# Mutational analysis of a minibinder against a Streptomyces WXG100 protein

The target was a WXG100 family type VII secretion target protein from Streptomyces.

Target sequence: MSWSDFKVALGQLQAAVGSVNGEAGNIAGSMSSISGEFAKIGSAWQSPASMTLQEVQEWFARSSSDLHALLEDVGRRLQVAYDNYHQVETTNTGNLT

Starting binder sequence: MSEEEKELLRRLREGREKAIKDTISTIENGLAEGDDPDDILEKAKKVFKENMKERKGIAKELLEVVIERIEEMEEEQ

Backbone model:
Amino acid sequence: MSWSDFKVALGQLQAAVGSVNGEAGNIAGSMSSISGEFAKIGSAWQSPASMTLQEVQEWFARSSSDLHALLEDVGRRLQVAYDNYHQVETTNTGNLT
Amino acid sequence: MSEEEKELLRRLREGREKAIKDTISTIENGLAEGDDPDDILEKAKKVFKENMKERKGIAKELLEVVIERIEEMEEEQ
């Protein structure tokens, strides 16, 4: 891998971390969106006798937890790879000074 | 990101939007039919869970692709 190719790969790793972490954060935004839609419907819908609105929201959040954990694992692996390659770049840059 | 990783992330985003849409449609249809709220909730849970199962599969594929790419980069180092 040329030095130029290495720097491109480093930038791609950083962008990938951002993209994966962004999708993980969108899961939290999805729960907020579901809550907002339930609130729009809820004035016409009496809460279920077996669950409060909060318990419904928590159930949906728990049902997303495996997906969220997988995305966190992907983001963690990309971050470690970025950090390792960034450390190599920092060492080489320091040697040039 | 590779093109494969970009495509898998696109599929994850689209799947999230579909999961929300399908869940809300299930609730709205049940209300329109006058169904019992507890039955509507159980149907909504089932629909959401099926969508999450598909999205979980896509996320596992993304993890595999990312691991393979990282290993290839380390071998070329």

Binding was never measured; all structures and outcomes described here are computational predictions.

## Step 1. R13K/I24V/E76K

In the binder's first helix, Arg13 grazed target Glu23 and Ile24 lay against target Glu37; in its second, Glu76 brushed target Met1. The mutations were predicted to be advantageous, and this design became the running best. Lys13 and Val24 kept the same partners, while Lys76 had no lasting contact. These small differences did not explain the gain.

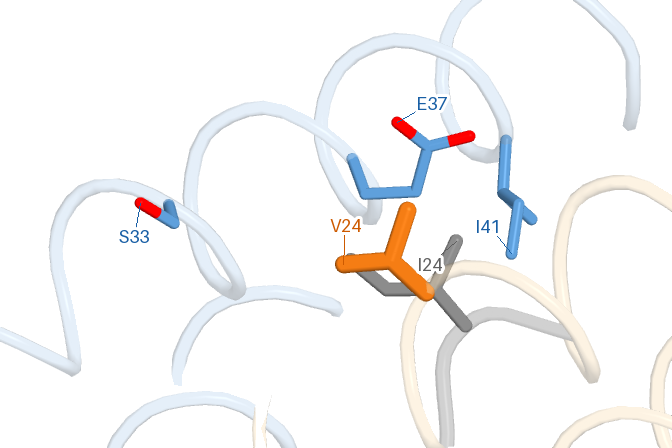
I24V beside target Ser33, Glu37 and Ile41, with the old side chain gray, the new one orange and target residues blue. Here and below, any dashes link polar atoms that lie close in one sampled model; the text counts only contacts that most of the models share.

## Step 2. I20K/L63R/I67D

Binder Ile20, Leu63 and Ile67 touched target Ser30, Val74 and Arg77, respectively. Replacing all three with charged residues was predicted to be advantageous, and the mutations were carried forward. Lys20 hydrogen-bonded to target Ser33 and met Ile34. Arg63 retained the Val74 contact and formed a salt bridge with target Asp73, while Asp67 formed one with Arg77. Matching these neighbouring target charges probably helped, despite Arg63 lying near the like-charged Arg77.

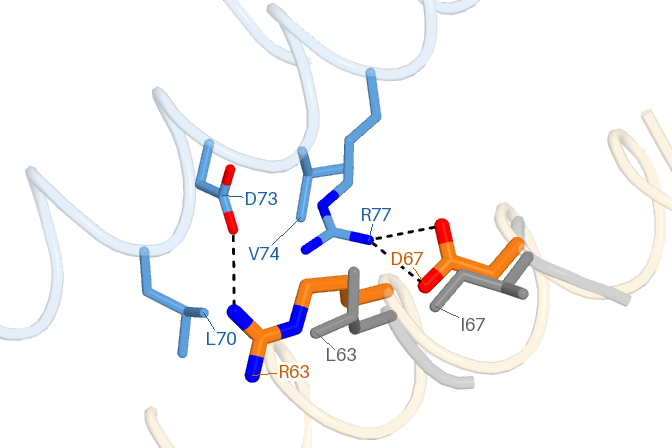
L63R and I67D with target Leu70, Asp73, Val74 and Arg77.

## Step 3. F48L/A59R/R63Q

In the binder's second helix, Phe48 sat among target Met31, Ile34, Trp59 and Phe60, Ala59 touched target Leu70, and Arg63 paired with target Asp73. The model predicted severe damage, so the running best was kept. Leu48 exchanged Met31 for target Phe38, Arg59 lay among three target leucines, and Gln63 retained only Val74. The lost salt bridge, the missing aromatic ring and a charge in greasy surroundings could each have contributed.

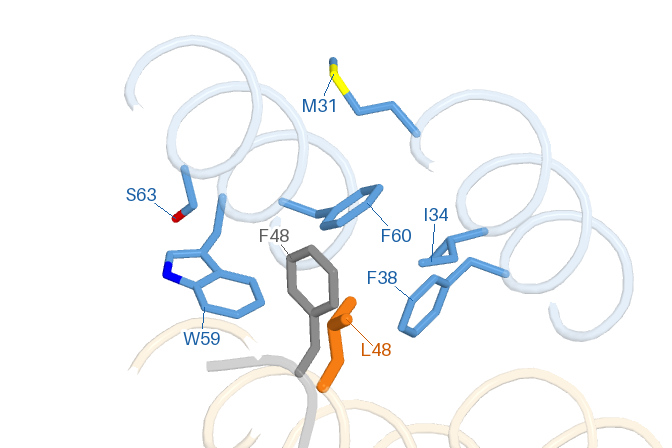
F48L with target Met31, Ile34, Phe38, Trp59, Phe60 and Ser63.

## Step 4. M1I/L9F/F48V

Binder Met1 and Leu9 rested on target Ala16 and Ser19, and Phe48 occupied its hydrophobic patch. This combination was predicted to be damaging and was dropped. Ile1 made only glancing contacts, Phe9 added target Val20, and Val48 reached just target Phe38 and Phe60. Valine was probably too short to span the patch.

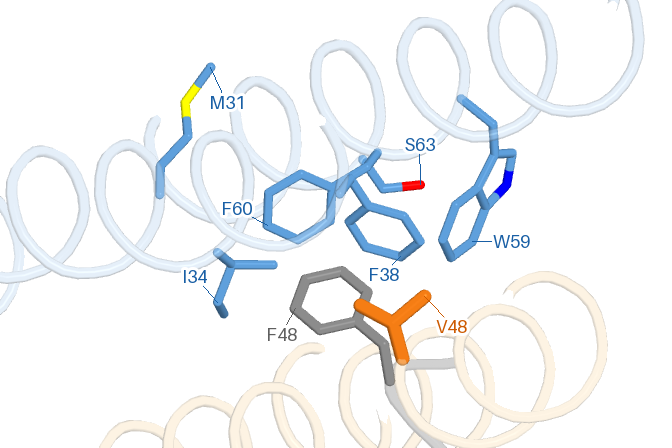
F48V with target Met31, Ile34, Phe38, Trp59, Phe60 and Ser63.

## Step 5. M1L/M73R/K76W

Binder Met1 touched target Ala16, Met73 lay against target Leu13 and Tyr85, and Lys76 had no stable partner. The predicted effect was highly damaging, and the variant was discarded. Leu1 moved to target Gln12 and Leu13, while Trp76 remained unengaged. Arg73 met target Asn84 and Val88, giving up its former partners and a backbone hydrogen bond to Tyr85. A charged side chain may be unsuited to that nonpolar site.

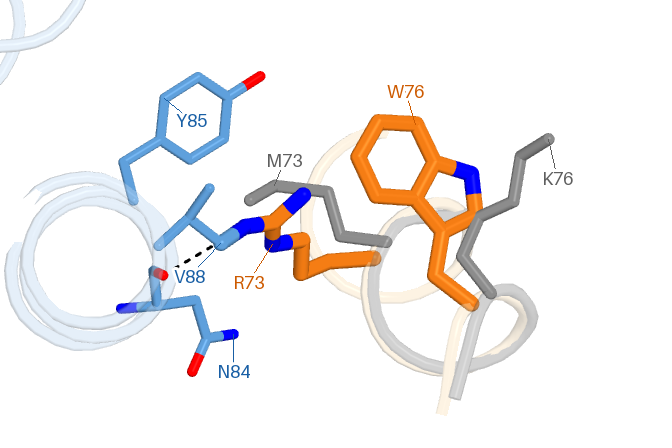
M73R and K76W with target Asn84, Tyr85 and Val88, the old binder superposed on the new pose.

## Step 6. R16V/K20I/D67E

Binder Arg16 formed a salt bridge with target Glu23 and touched Asn26, Ile27 and Ser30. Binder Lys20 hydrogen-bonded to target Ser33, and Asp67 paired with target Arg77. The set was predicted to be severely damaging and was not retained. The model could not place the binder reliably, so no new contacts could be assigned. Because Ile20 had been accommodated earlier and Glu67 preserved the charge, the short, nonpolar Val16 was the likeliest suspect.

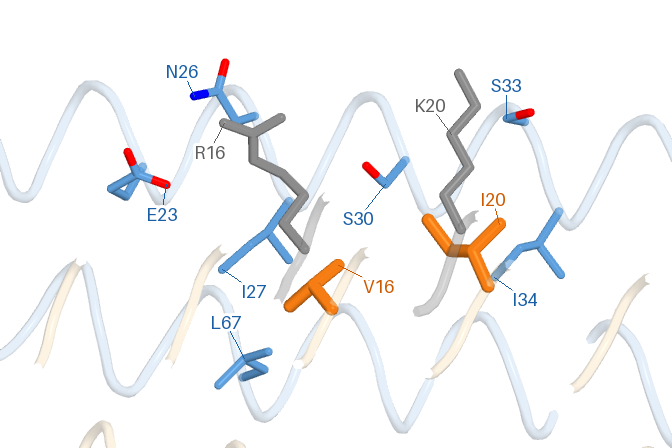
R16V and K20I with target Glu23, Asn26, Ile27, Ser30, Ser33, Ile34 and Leu67.

## Step 7. A19N/E28A/P37E

Binder Ala19 skimmed target Ile34, Glu28 lay between target Glu37 and Lys40, and Pro37 touched target Ala44 and Trp45. The mutations were predicted to be tolerated, without displacing the running best. Asn19 had no steady partner, and Ala28 shed both the attraction to Lys40 and the repulsion from Glu37, which may have cancelled. The new binder Glu37 kept Trp45 and hydrogen-bonded to the backbone of target Gln46.

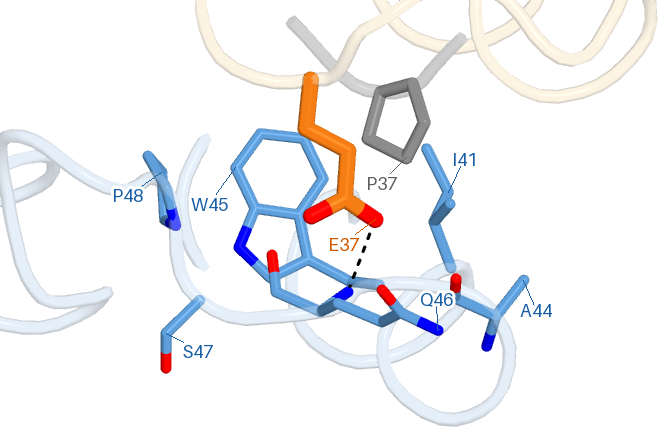
P37E with target Ile41, Ala44, Trp45, Gln46, Ser47 and Pro48.

## Step 8. R16E/K60R/K76V

Binder Arg16 paired with target Glu23, Lys60 touched target Leu70, and Lys76 was free. In the prediction these mutations were tolerated, with about the same result as the running best, which was kept. Glu16 approached the like-charged Glu23 but retained target Asn26 and Ile27 and hydrogen-bonded to Ser30. Arg60 only grazed Leu70, and Val76 reached target Met1. The Glu23 salt bridge thus appeared dispensable here, perhaps because another polar contact compensated.

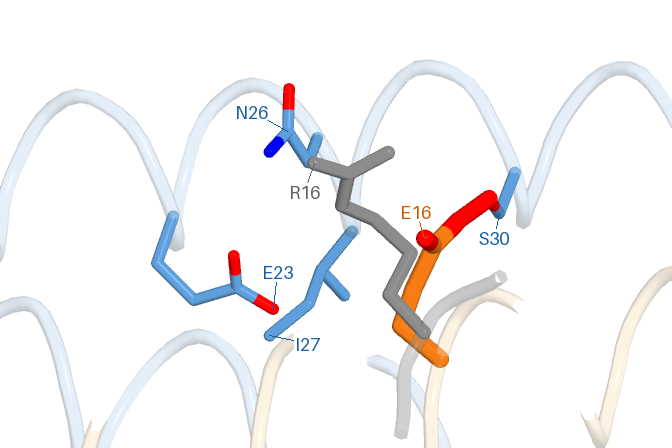
R16E with target Glu23, Asn26, Ile27 and Ser30.

## Step 9. L12F/P37N/K45R

Binder Leu12 lightly touched target Glu23 and Leu71, Pro37 met target Ala44 and Trp45, and Lys45 lay along target Trp59. The variant was set aside because the mutations were predicted to be damaging. Phe12 engaged target Glu23, Ile27, Leu67 and Leu71, and Arg45 kept Trp59. Asn37 lost Ala44, and binder Asp38 lost a hydrogen bond to Trp45. The contacts offered no clear cause, but the broader reach of Phe12 did not bring a net gain.

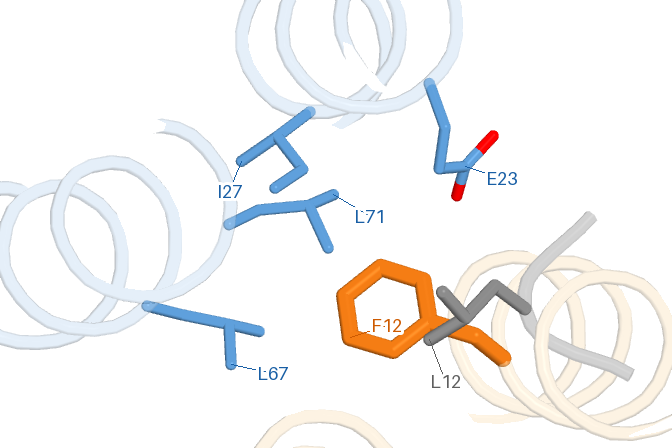
L12F with target Glu23, Ile27, Leu67 and Leu71.

## Step 10. R16M/K56H/I70D

Binder Arg16 and Lys56 formed salt bridges with target Glu23 and Asp66, while Ile70 contacted target Arg77 and Ala81. A strongly damaging effect was predicted, and the running best stood. Met16 touched target Ile27, Ser30 and Met31 without polar bonds, His56 lay against Asp66 and Leu67, and Asp70 hardly reached its former partners. Loss of polarity at binder position 16 and of hydrophobic bulk at position 70 were both plausible causes.

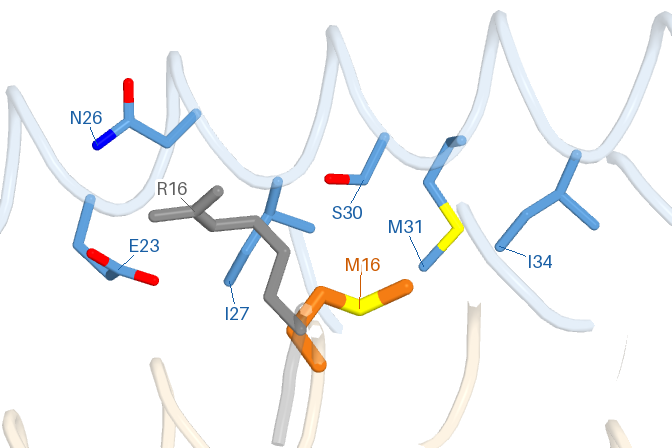
R16M with target Glu23, Asn26, Ile27, Ser30, Met31 and Ile34.

## Step 11. I27K/D67K/E74W

Binder Ile27 nestled against target Glu37, Phe38 and Ile41, Asp67 paired with target Arg77, and Glu74 made a backbone hydrogen bond with target Tyr85. These mutations were predicted to be very damaging and were rejected. No dependable binding geometry emerged. In the earlier arrangement, Lys27 would have brought charge into a largely hydrophobic site and Lys67 would have faced a positive arginine, either of which might explain the result.

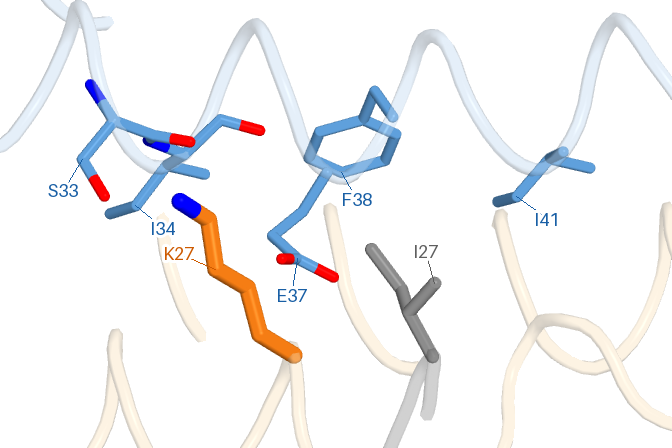
I27K with target Ser33, Ile34, Glu37, Phe38 and Ile41, the variant superposed on the earlier design's pose.

## Step 12. K13Q/A19K/R63K

Binder Lys13 touched target Glu23, Ala19 grazed target Ile34, and Arg63 contacted target Asp73, Val74 and Arg77. The prediction was again one of severe damage, leaving the running best unchanged. Gln13 and Lys19 made little or no contact. Lys63 kept Val74 but formed no salt bridge, suggesting that positive charge alone could not substitute for arginine's reach and broad guanidinium group.

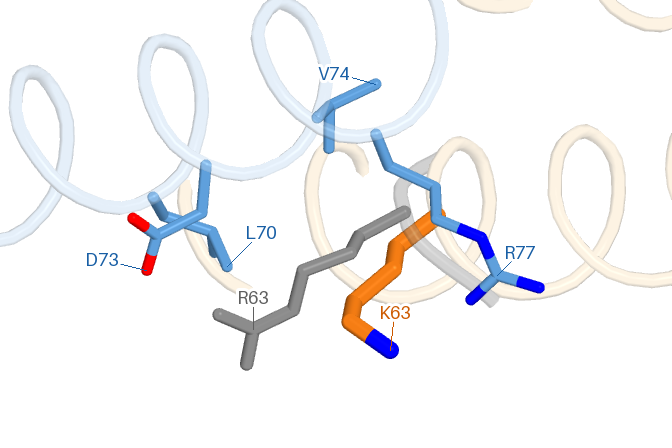
R63K with target Leu70, Asp73, Val74 and Arg77.

## Step 13. R16I/P37R/R63E

Binder Arg16 and Arg63 paired with target Glu23 and Asp73, and Pro37 lay beside target Ala44 and Trp45. Predicted to be extremely damaging, the set was abandoned. The binder's placement was too uncertain to read contacts. Glu63 would probably have repelled Asp73, and Ile16 repeated the nonpolar substitutions already seen in unfavorable variants.

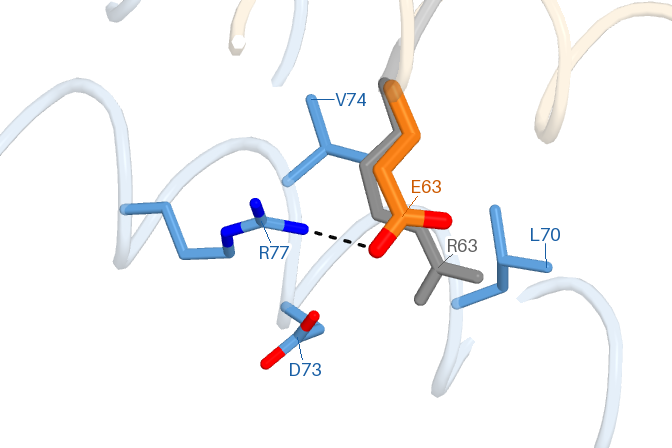
R63E with target Leu70, Asp73, Val74 and Arg77.

## Step 14. S2D/K56F/M73L

Binder Ser2 had no steady contact, Lys56 formed a salt bridge with target Asp66, and Met73 touched target Leu13 and Tyr85. The combination was predicted to be advantageous and became the running best. Asp2 stayed free, and Leu73 preserved both partners and the backbone hydrogen bond to Tyr85. Phe56 spread over target Asp66, Leu67 and Leu70. Covering these leucines may have outweighed the lost salt bridge, although that mutation was not tested alone.

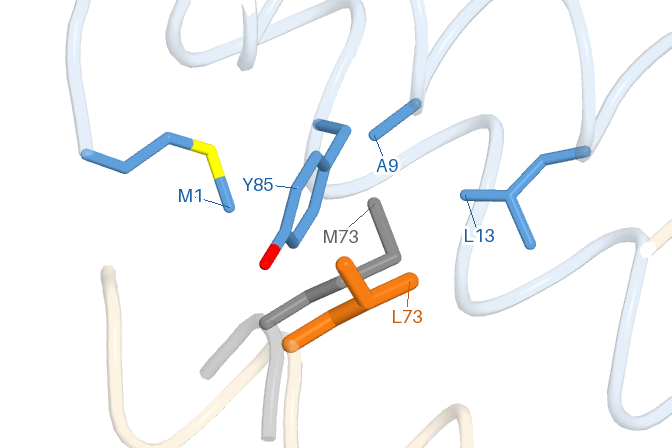
M73L with target Met1, Ala9, Leu13 and Tyr85.

## Step 15. R16L/K60M/I70V

Binder Arg16 spanned target Glu23, Asn26, Ile27 and Ser30, Lys60 skimmed target Leu70, and Ile70 met target Arg77, Leu78 and Ala81. The mutations were not adopted, as their predicted effect was heavily damaging. Leu16 retained only Ile27 and Ser30, Met60 remained marginal, and Val70 reached only Ala81. As in step 10, both a polar residue at 16 and a full-sized isoleucine at 70 were lost, so their likely costs could not be separated.

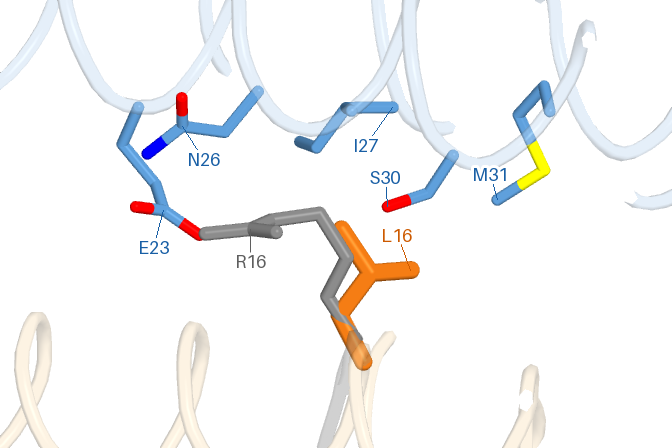
R16L with target Glu23, Asn26, Ile27, Ser30 and Met31.

## Step 16. I27W/K49E/D67E

Binder Ile27 touched target Glu37, Phe38 and Ile41, Lys49 lay on target Trp59, and Asp67 paired with target Arg77. The model predicted these changes to be damaging, and they were dropped. Glu49 and Glu67 kept the same partners, including the salt bridge. Trp27 exchanged Glu37 for target Trp45, and binder Glu28 lost its bridge to target Lys40. The bulky indole may have disturbed the local fit.

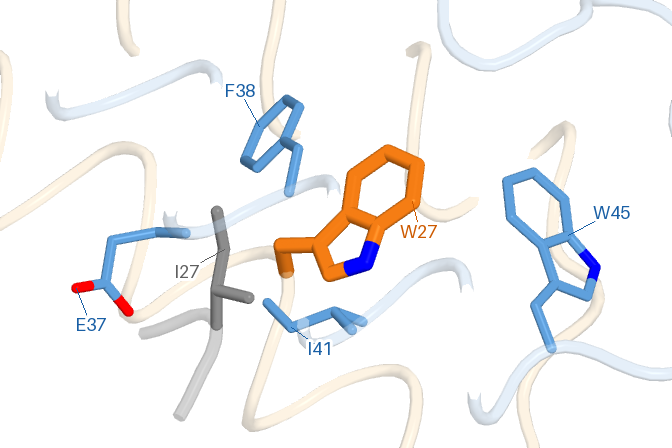
I27W with target Glu37, Phe38, Ile41 and Trp45.

## Step 17. V24M/L31I/V66P

Binder Val24 and Leu31 touched target Glu37 and Lys40, and Val66 sat against target Val74 and Leu78. The predicted damage was large, and the running best was retained. Met24 kept Glu37, Ile31 only brushed target Ile41, and Pro66 exchanged Val74 for target Arg77. Proline lacks the backbone hydrogen needed within a helix and may have distorted the binder's second helix.

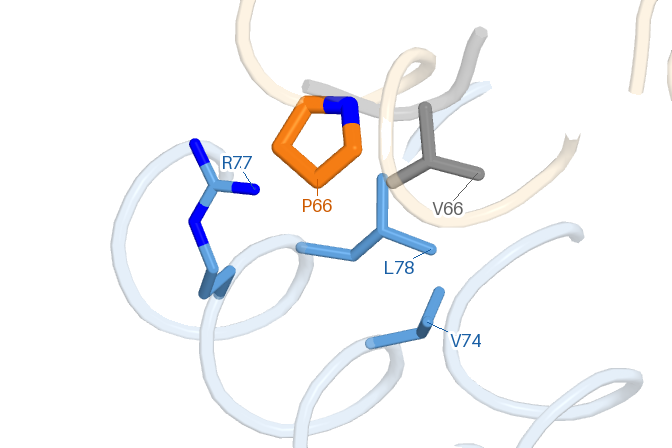
V66P with target Val74, Arg77 and Leu78, the old binder superposed on the new pose.

## Step 18. R16Q/D38T/F48L

Binder Arg16 paired with target Glu23, Asp38 touched target Trp45, and Phe48 contacted target Ile34, Trp59 and Phe60. This set was predicted to be damaging and was not carried forward. Gln16 lost Glu23 but hydrogen-bonded to the target backbone at Asn26 and Ile27, while Thr38 scarcely reached Trp45. Leu48 kept its partners and added target Phe38. The contacts did not single out a cause, although every variant lacking Phe48 had fared worse.

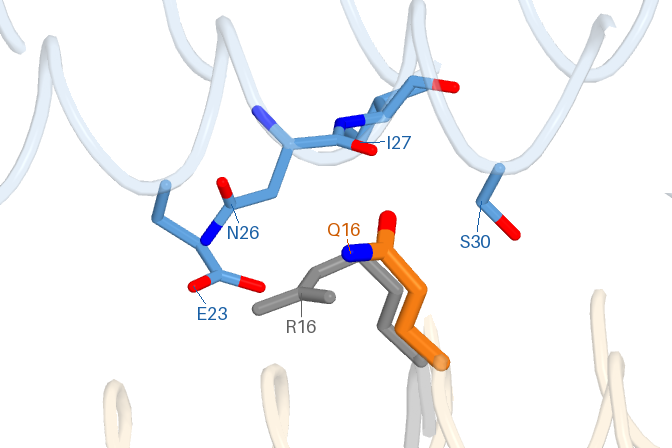
R16Q with target Glu23, Asn26, Ile27 and Ser30.

## Final design and target preferences

The best design came from step 14 and also carried the mutations of steps 1 and 2. It was predicted to be far better than the starting binder, with a confidently modelled interface.

Final binder sequence: MDEEEKELLRRLKEGREKAKKDTVSTIENGLAEGDDPDDILEKAKKVFKENMKERFGIAKELREVVDERIEELEEKQ

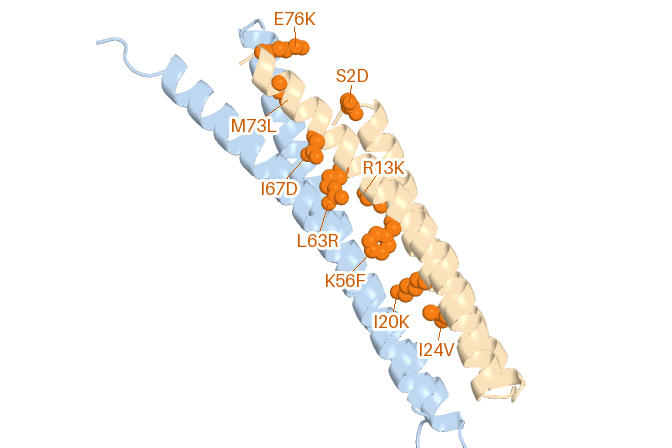
The final complex, with the target pale blue, the binder pale orange and side chains differing from the start as orange spheres.

Mutations were always combined, so preferences at single positions remain inferences. The predictions favored hydrophobic side chains along the target's helices: binder Ile27 and Leu41 against target Phe38 and Ile41, Phe48 against Ile34, Trp59 and Phe60, and Phe56 over Leu67 and Leu70. Further along, binder Val66 and Ile70 covered target Leu78, and Leu73 met target Leu13 and Tyr85.

Among polar contacts, the predictions favored binder Arg63 opposite target Asp73 and Asp67 opposite target Arg77. Binder position 16 appeared to need a long polar side chain near target Asn26 and Ser30, with arginine or glutamate faring best.

The predictions disfavored variants with nonpolar residues at binder position 16, smaller residues at 48 or 70, charge at 27, 59 or 73, tryptophan at 27, proline at 66, lysine at 67, or any tested replacement of Arg63, even lysine.